The target is an Asp23/Gls24 family envelope stress response protein from Micrococcales.

Target sequence: MPSYRVTAAIGLLQPGVAAPDVLPQAVAVAESMTTVEAHDVAVVRGQARVTVRFQADDDQTARRVGWAVLARLDELADISGRSVTRRFGSRWYPVRAQT

Starting nanobody, numbered sequentially along the chain: QVQLQESGGGLVQAGGSLTLSCAVSGLISSIYGMGWFRQAPGKEREFVAAIGWLAGRTYYTDSVKGRFTISRDNAKNTVFLQMNSLKPEDTAVYYCAALTDVFRSGADDEEGYDYWGQGTQVTVSS

The two are predicted to dock like this:
């Protein structure tokens, strides 16, 4: 089964949002749709980044999952740097929203 | 270190408008967001508005929604609070604040803001 990941940089949290709840809520969205392989929050170049790695049969399904996760994160925080990528061997490639 | 300097406070009649400015200087590379808080005499300081540094997402306390607008000028490192339809209840000292700790607390949590201005008085007469 192909492996994908969705990533965003996380900034200012919405009022009332607790920082420890952000990643679990993003993971819960992905888990409702597919198998989550891994998840992480890391500081990269001074920016907090959330990453959720998941399985999908194809790029169309992966875009649906990734977009749903990003929509949830957008409800919780000021976010940027949205990406969905697919694993090929040791490398990760952009999943395009093209026709 | 980050330094914050508010300006634009003053006396205004109810229904009037006022624009507050917050000039930001120093080590601004670590800022994740900026907020405005206010403290009326005898009350605890309360959240008014905030703006995210990554994508410019804005947040407001319910009592100011539709009346106040927070914005920023990235070229001048300045944050603004446009206050319209002012009410006597808006009378307070207004503080700007900077949040620099990643992924810690929500925009309304003053404990998450690391740097504060000295405040500017806004007085709304009835």
């Amino acid at each position: 089964m192909p492996s994908y990941r969705v990533t965003a940089a996380i900034g200012l949290l919405q009022p009332g949002v607790a920082a420890p709840d952000v990643l679990p809520q993003a993971v819960a969205v992905a888990e409702s749709m597919t198998t989550v392989e891994a998840h992480d929050v890391a500081v990269v170049r001074g920016q907090a980044r959330v990453t959720v790695r998941f399985q999908a049969d194809d790029d169309q399904t992966a875009r649906r999952v990734g977009w749903a996760v990003l929509a949830r994160l957008d409800e919780l925080a000021d976010i940027s740097g949205r990406s969905v990528t697919r694993r090929f061997g040791s490398r990760w490639y952009p999943v395009r929203a093209q026709t | 270190q980050v330094q914050l300097q508010e300006s634009g406070g003053g006396l205004v009649q109810a229904g009037g408008s006022l624009t507050l400015s917050c000039a930001v200087s120093g080590l601004i590379s670590s800022i994740y967001g900026m907020g405005w808080f206010r403290q009326a005499p005898g009350k605890e300081r309360e959240f008014v508005a905030a703006i995210g540094w990554l994508a410019g997402r804005t947040y407001y306390t319910d009592s100011v929604k539709g009346r106040f607008t927070i914005s920023r000028d990235n070229a001048k490192n300045t944050v603004f609070l446009q206050m319209n339809s002012l009410k006597p209840e808006d009378t307070a000292v207004y503080y700007c604040a900077a949040l620099t700790d990643v992924f810690r607390s929500g925009a309304d949590d003053e404990e998450g803001y690391d740097y504060w201005g000295q405040g500017t008085q806004v007085t709304v007469s009835s």

Every structure and binding effect described here is computed rather than measured.

What happens when the binder's CDR2 takes Leu54 to Tyr and Arg57 to Lys? Leu54 lies against target Ala9, Ile10 and Gly11, while Arg57 contacts target Asp78 and forms a salt bridge with Asp74.

The candidate ranks higher and becomes the current lead. Tyr54 extends the packing to target Asp78, Ile79 and Ser80, and Lys57 keeps the salt bridge while adding target Ala77. The ring may help by spanning two strands, though neither substitution is tested alone.

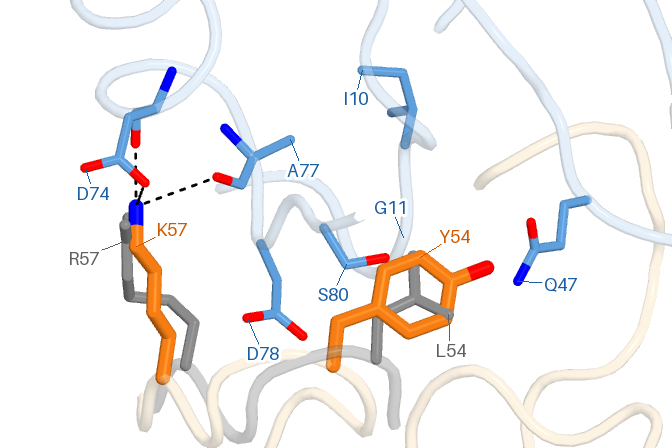
Leu54 to Tyr and Arg57 to Lys near target Gly11, Asp74 and Asp78, with old side chains gray, new ones orange and target residues blue. Dashes in these pictures mark polar contacts in a single prediction; the text goes by what most predictions agree on, which may be fewer bonds.

How does CDR3 respond to Thr100 to Lys and Ser105 to Asp? Thr100 has no lasting target contact, and Ser105 shares a backbone hydrogen bond with target Leu13.

Predicted binding is stronger, and both substitutions carry forward. Lys100 also lacks a steady partner, while Asp105 hydrogen-bonds to the backbone of target Ala19. A carboxylate may suit this start of a helix, but the gain belongs to the pair.

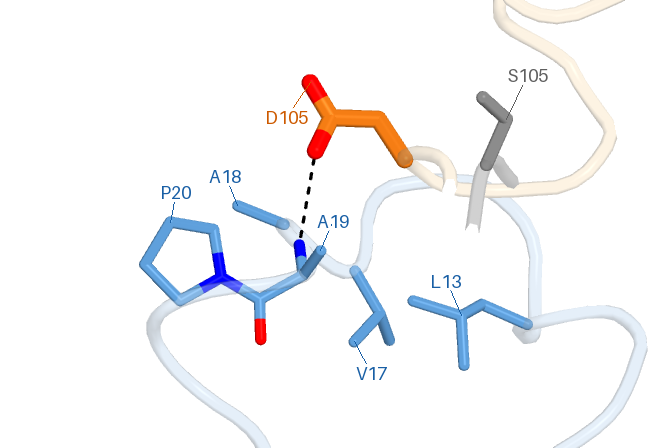
Ser105 to Asp near target Leu13, Ala18 and Ala19.

What about Tyr59 to Leu in CDR2 with Ala107 to Tyr in CDR3? Both original residues touch and hydrogen-bond to the target's Leu12 to Pro15 stretch, and Tyr59 also bonds to target Asp78.

The calculation strongly disfavors the pair and finds no reliable binding arrangement. Leucine lacks tyrosine's hydroxyl, and a ring at binder position 107 may crowd the target loop.

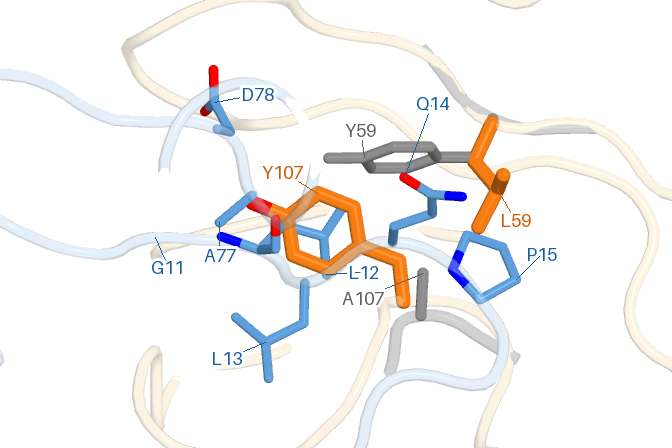
Tyr59 to Leu and Ala107 to Tyr, overlaid on the lead's pose near target Leu12, Pro15 and Asp78.

How do Tyr54 to Leu and Ala55 to Val fare? Both CDR2 residues make backbone hydrogen bonds to target Asp78, and Tyr54 spans the two strands.

The candidate ranks far lower. Both positions keep their partners, with some shifts around binder Tyr32 and Tyr59, so the contacts do not readily explain the drop.

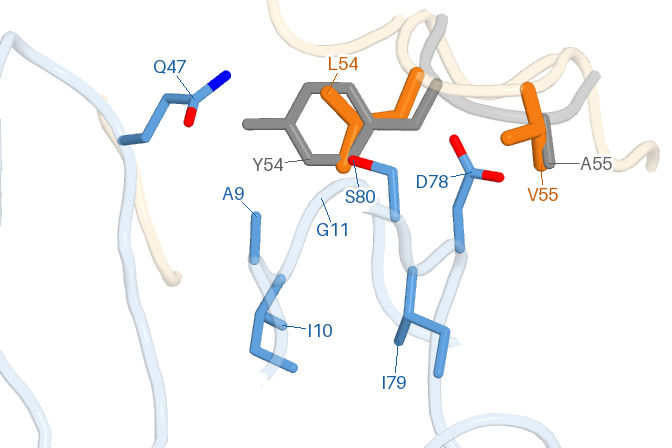
Tyr54 to Leu and Ala55 to Val near target Ile10, Asp78 and Ser80.

What follows from Ala50 to Ile in CDR2 and Val102 to Gly in CDR3? Ala50 grazes target Leu12, and Val102 rests against target Val43, Gln47 and Ala48.

By the model, this candidate is much less likely to bind. Ile50 now presses against target Leu12, but Gly102 holds no steady contact. Lost valine packing, a looser loop or crowding by isoleucine could each contribute.

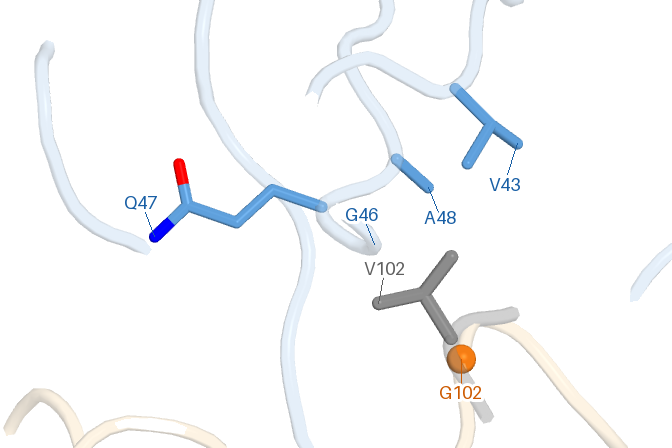
Val102 to Gly near target Val43, Gln47 and Ala48.

What if Ala50 to Ile, beside target Leu12, comes with Phe103 to Trp? In CDR3, Phe103 sits in a hydrophobic patch of target Ile10, Ala19, Val22, Val41 and Ala48.

Predicted binding is far weaker, and the model cannot place the binder with confidence. Tryptophan may be too large for the patch, although Ile50, shared with the previous candidate, could also be responsible.

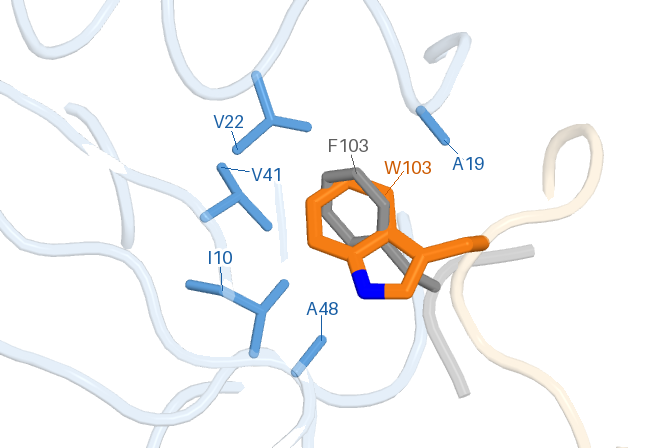
Phe103 to Trp near target Ile10, Val22 and Val41.

Where does Tyr54 to Arg with Phe103 to Tyr rank? These replace the binder rings on the target's strands and hydrophobic patch.

It falls far below the current lead. Arg54 touches only target Gln47, and binder Trp53 loses its bond to target Asp78. Tyr103 keeps the patch contacts, though its hydroxyl may be costly to bury. Either substitution could matter.

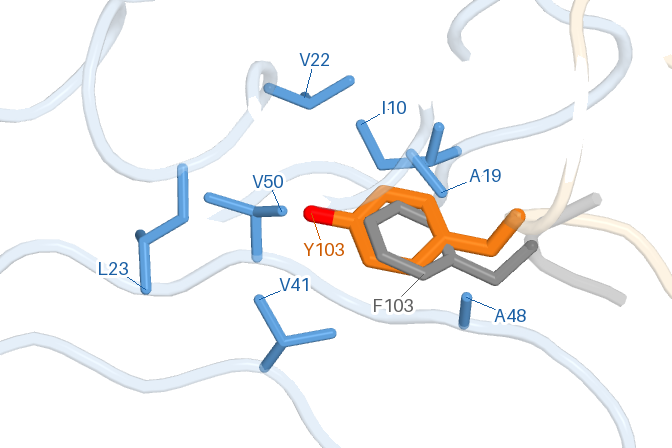
Phe103 to Tyr near target Ile10, Val22, Leu23 and Val50.

How do the same strand and patch contacts respond to the binder substitutions Tyr54 to His and Phe103 to Met?

The calculation disfavors this candidate. His54 gains hydrogen bonds to target Gly11 and Ser80 but leaves Ile10, and Met103 does not reach target Ala19. The new bonds apparently fail to offset the reduced packing.

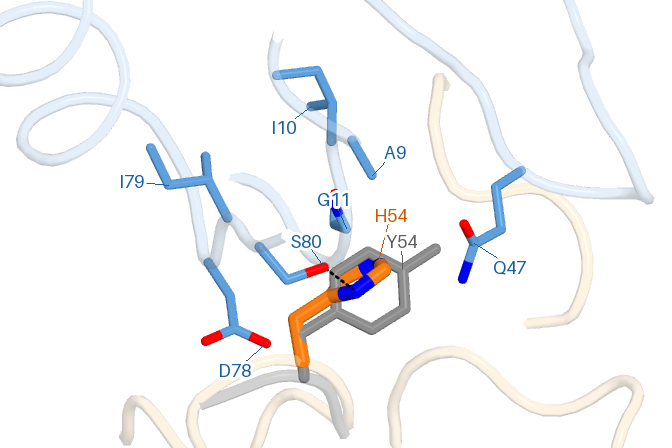
Tyr54 to His near target Gly11, Asp78 and Ser80.

What does Glu110 to Pro do, at a CDR3 position with no persistent target contact?

Predicted binding is weaker. Pro110 has no steady partner either, but binder Tyr32 and Leu99 lose their packing against target Leu12. Proline may reshape the loop and so act indirectly.

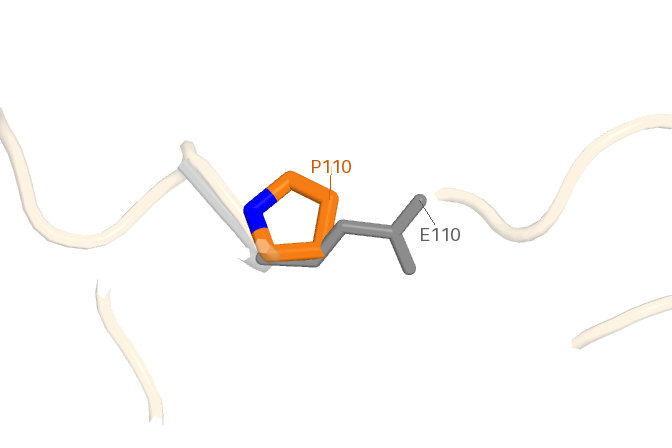
Glu110 to Pro, with no target residue near enough to draw.

And Gly106 to Phe, where the CDR3 backbone hydrogen-bonds to that of target Val17?

The candidate ranks far lower, with no dependable pose. Such a close backbone approach probably needs glycine's small size or flexibility.

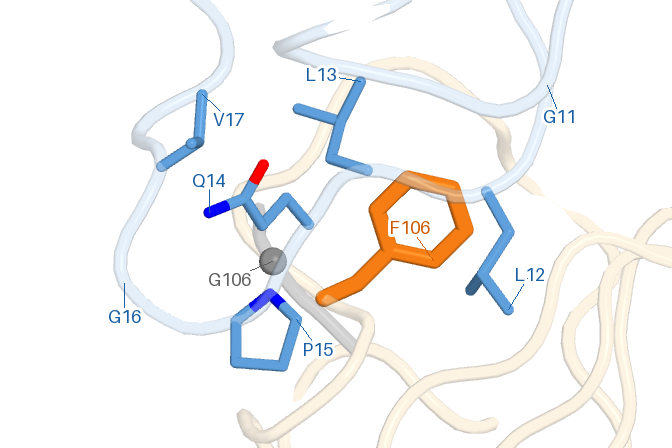
Gly106 to Phe, overlaid on the lead's pose near target Leu13 through Val17.

What comes of Tyr32 to Lys in CDR1 with Tyr54 to Arg in CDR2? Tyr32 lies against target Gly11 and Leu12, by the strand surface that Tyr54 covers.

The pair is strongly disfavored by the calculation. Lys32 only brushes target Leu12 and Gly46, and Arg54 again reaches just target Gln47. Flexible, charged chains seem poor replacements for these rings, though their separate effects are unknown.

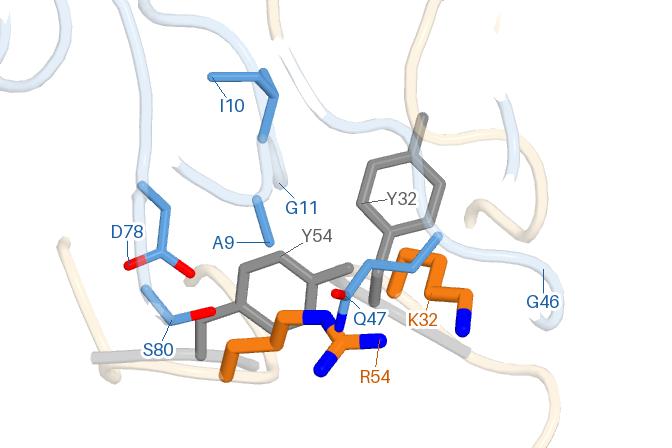
Tyr32 to Lys and Tyr54 to Arg near target Gly11, Gly46 and Gln47.

How does Leu99 to Arg fare, at a CDR3 position touching target Leu12?

The calculation favors it, and it becomes the current lead. Arg99 still meets target Leu12, plausibly through its hydrocarbon stem. No new contact explains the gain.

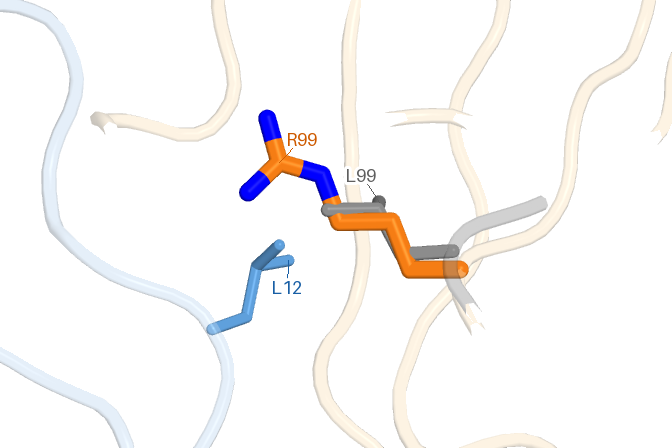
Leu99 to Arg beside target Leu12.

What happens with Phe103 to Tyr and Gly106 to Lys, where CDR3 meets the target's hydrophobic patch and Val17 backbone?

Predicted binding is much weaker, and the binder's placement is uncertain. Losing glycine may again disturb the backbone pairing, but the added hydroxyl could also contribute.

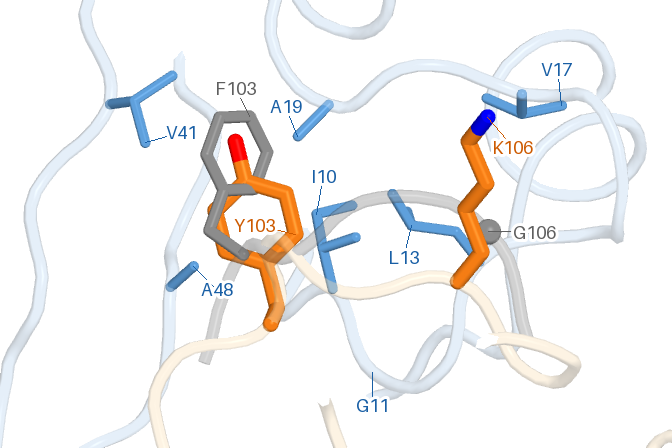
Phe103 to Tyr and Gly106 to Lys near target Ile10, Val17 and Val41.

What is the effect of Gly52 to Ile, where CDR2 lightly contacts target Leu12 and Asp78?

The model rates binding far less likely and yields no trustworthy complex. A branched side chain may push the neighboring binder backbone away from target Asp78.

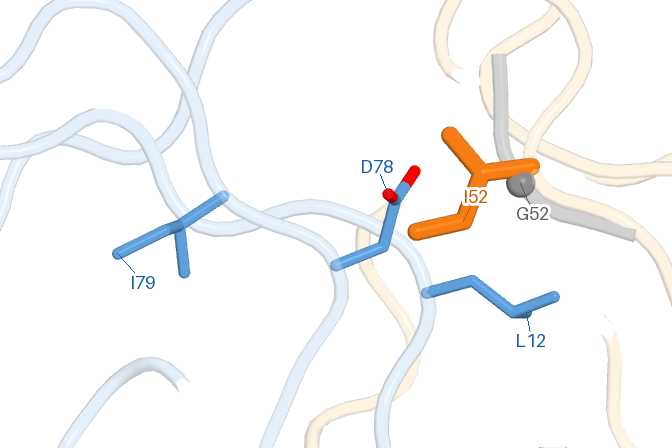
Gly52 to Ile, overlaid on the lead's pose near target Leu12, Asp78 and Ile79.

How does Tyr54 to Asp compare? In the current lead, this binder ring touches target Ala9 to Gly11, Gln47 and Asp78 to Ser80.

It ranks far lower. Asp54 keeps the backbone hydrogen bond but loses the packing and brings a negative charge near target Asp78. Both lost surface and repulsion probably count.

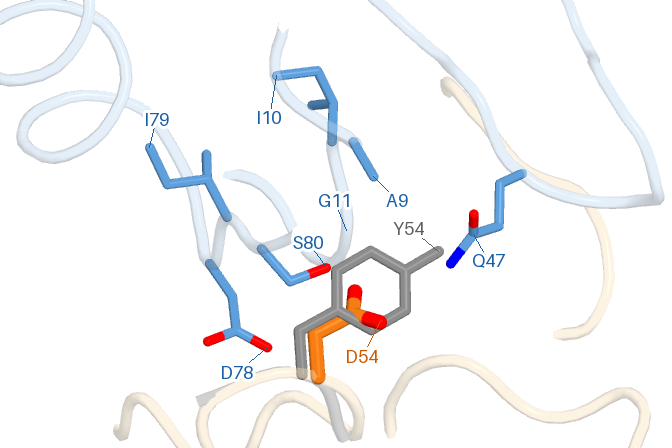
Tyr54 to Asp near target Ile10, Asp78 and Ser80.

What if Tyr54 to Asp comes with Tyr59 to Pro? These binder tyrosines cover the target's strands and its Leu12 to Pro15 stretch.

The calculation heavily disfavors the pair. Asp54 bonds only to target Gln47, and Pro59 touches only target Pro15. Removing both rings likely strips away much of CDR2's hold.

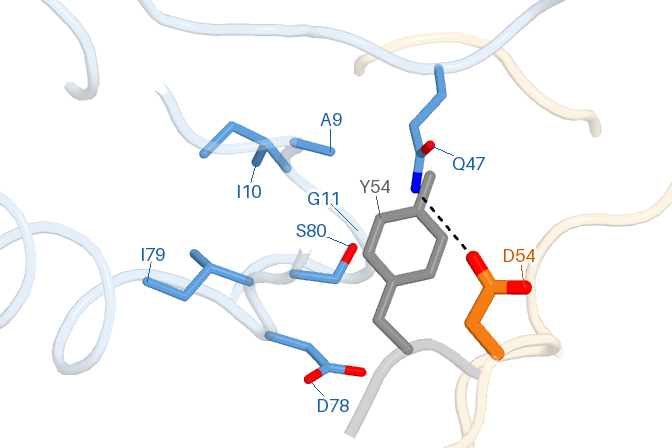
Tyr54 to Asp near target Gly11, Gln47 and Asp78.

The best design overall carries Leu54 to Tyr, Arg57 to Lys, Leu99 to Arg, Thr100 to Lys and Ser105 to Asp. It ranks far above the start, with a confidently predicted interface.

Final sequence: QVQLQESGGGLVQAGGSLTLSCAVSGLISSIYGMGWFRQAPGKEREFVAAIGWYAGKTYYTDSVKGRFTISRDNAKNTVFLQMNSLKPEDTAVYYCAARKDVFRDGADDEEGYDYWGQGTQVTVSS

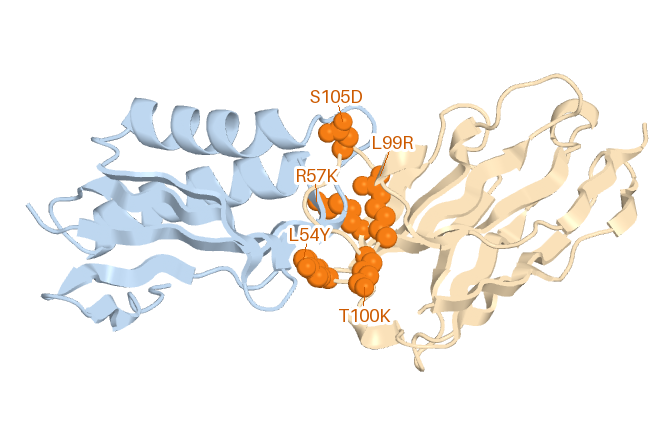
The final complex, with the target pale blue, the binder pale orange and side chains that differ from the start as orange spheres.

Against this target, the predictions favor aromatic packing combined with backbone hydrogen bonds. In the binder, that means Tyr54 across the strands, Tyr59 along target Leu12 to Pro15, Tyr32 beside target Gly11, and Phe103 with Val102 on the hydrophobic surface around target Ala48. The CDR2 backbone engages target Asp78, while binder residues 105 to 108 hydrogen-bond along target Leu13 to Ala19. Binder Arg99 is favored on its own, whereas Lys57, Lys100 and Asp105 are supported only as members of pairs.

The predictions argue against bulk at binder Gly52 and Gly106, an acid at position 54 and proline at 110. Every candidate replacing binder Tyr32, Ala50, Ala55, Tyr59, Val102, Phe103 or Ala107 also ranks lower, so keeping them is the safer choice, though none is tested alone.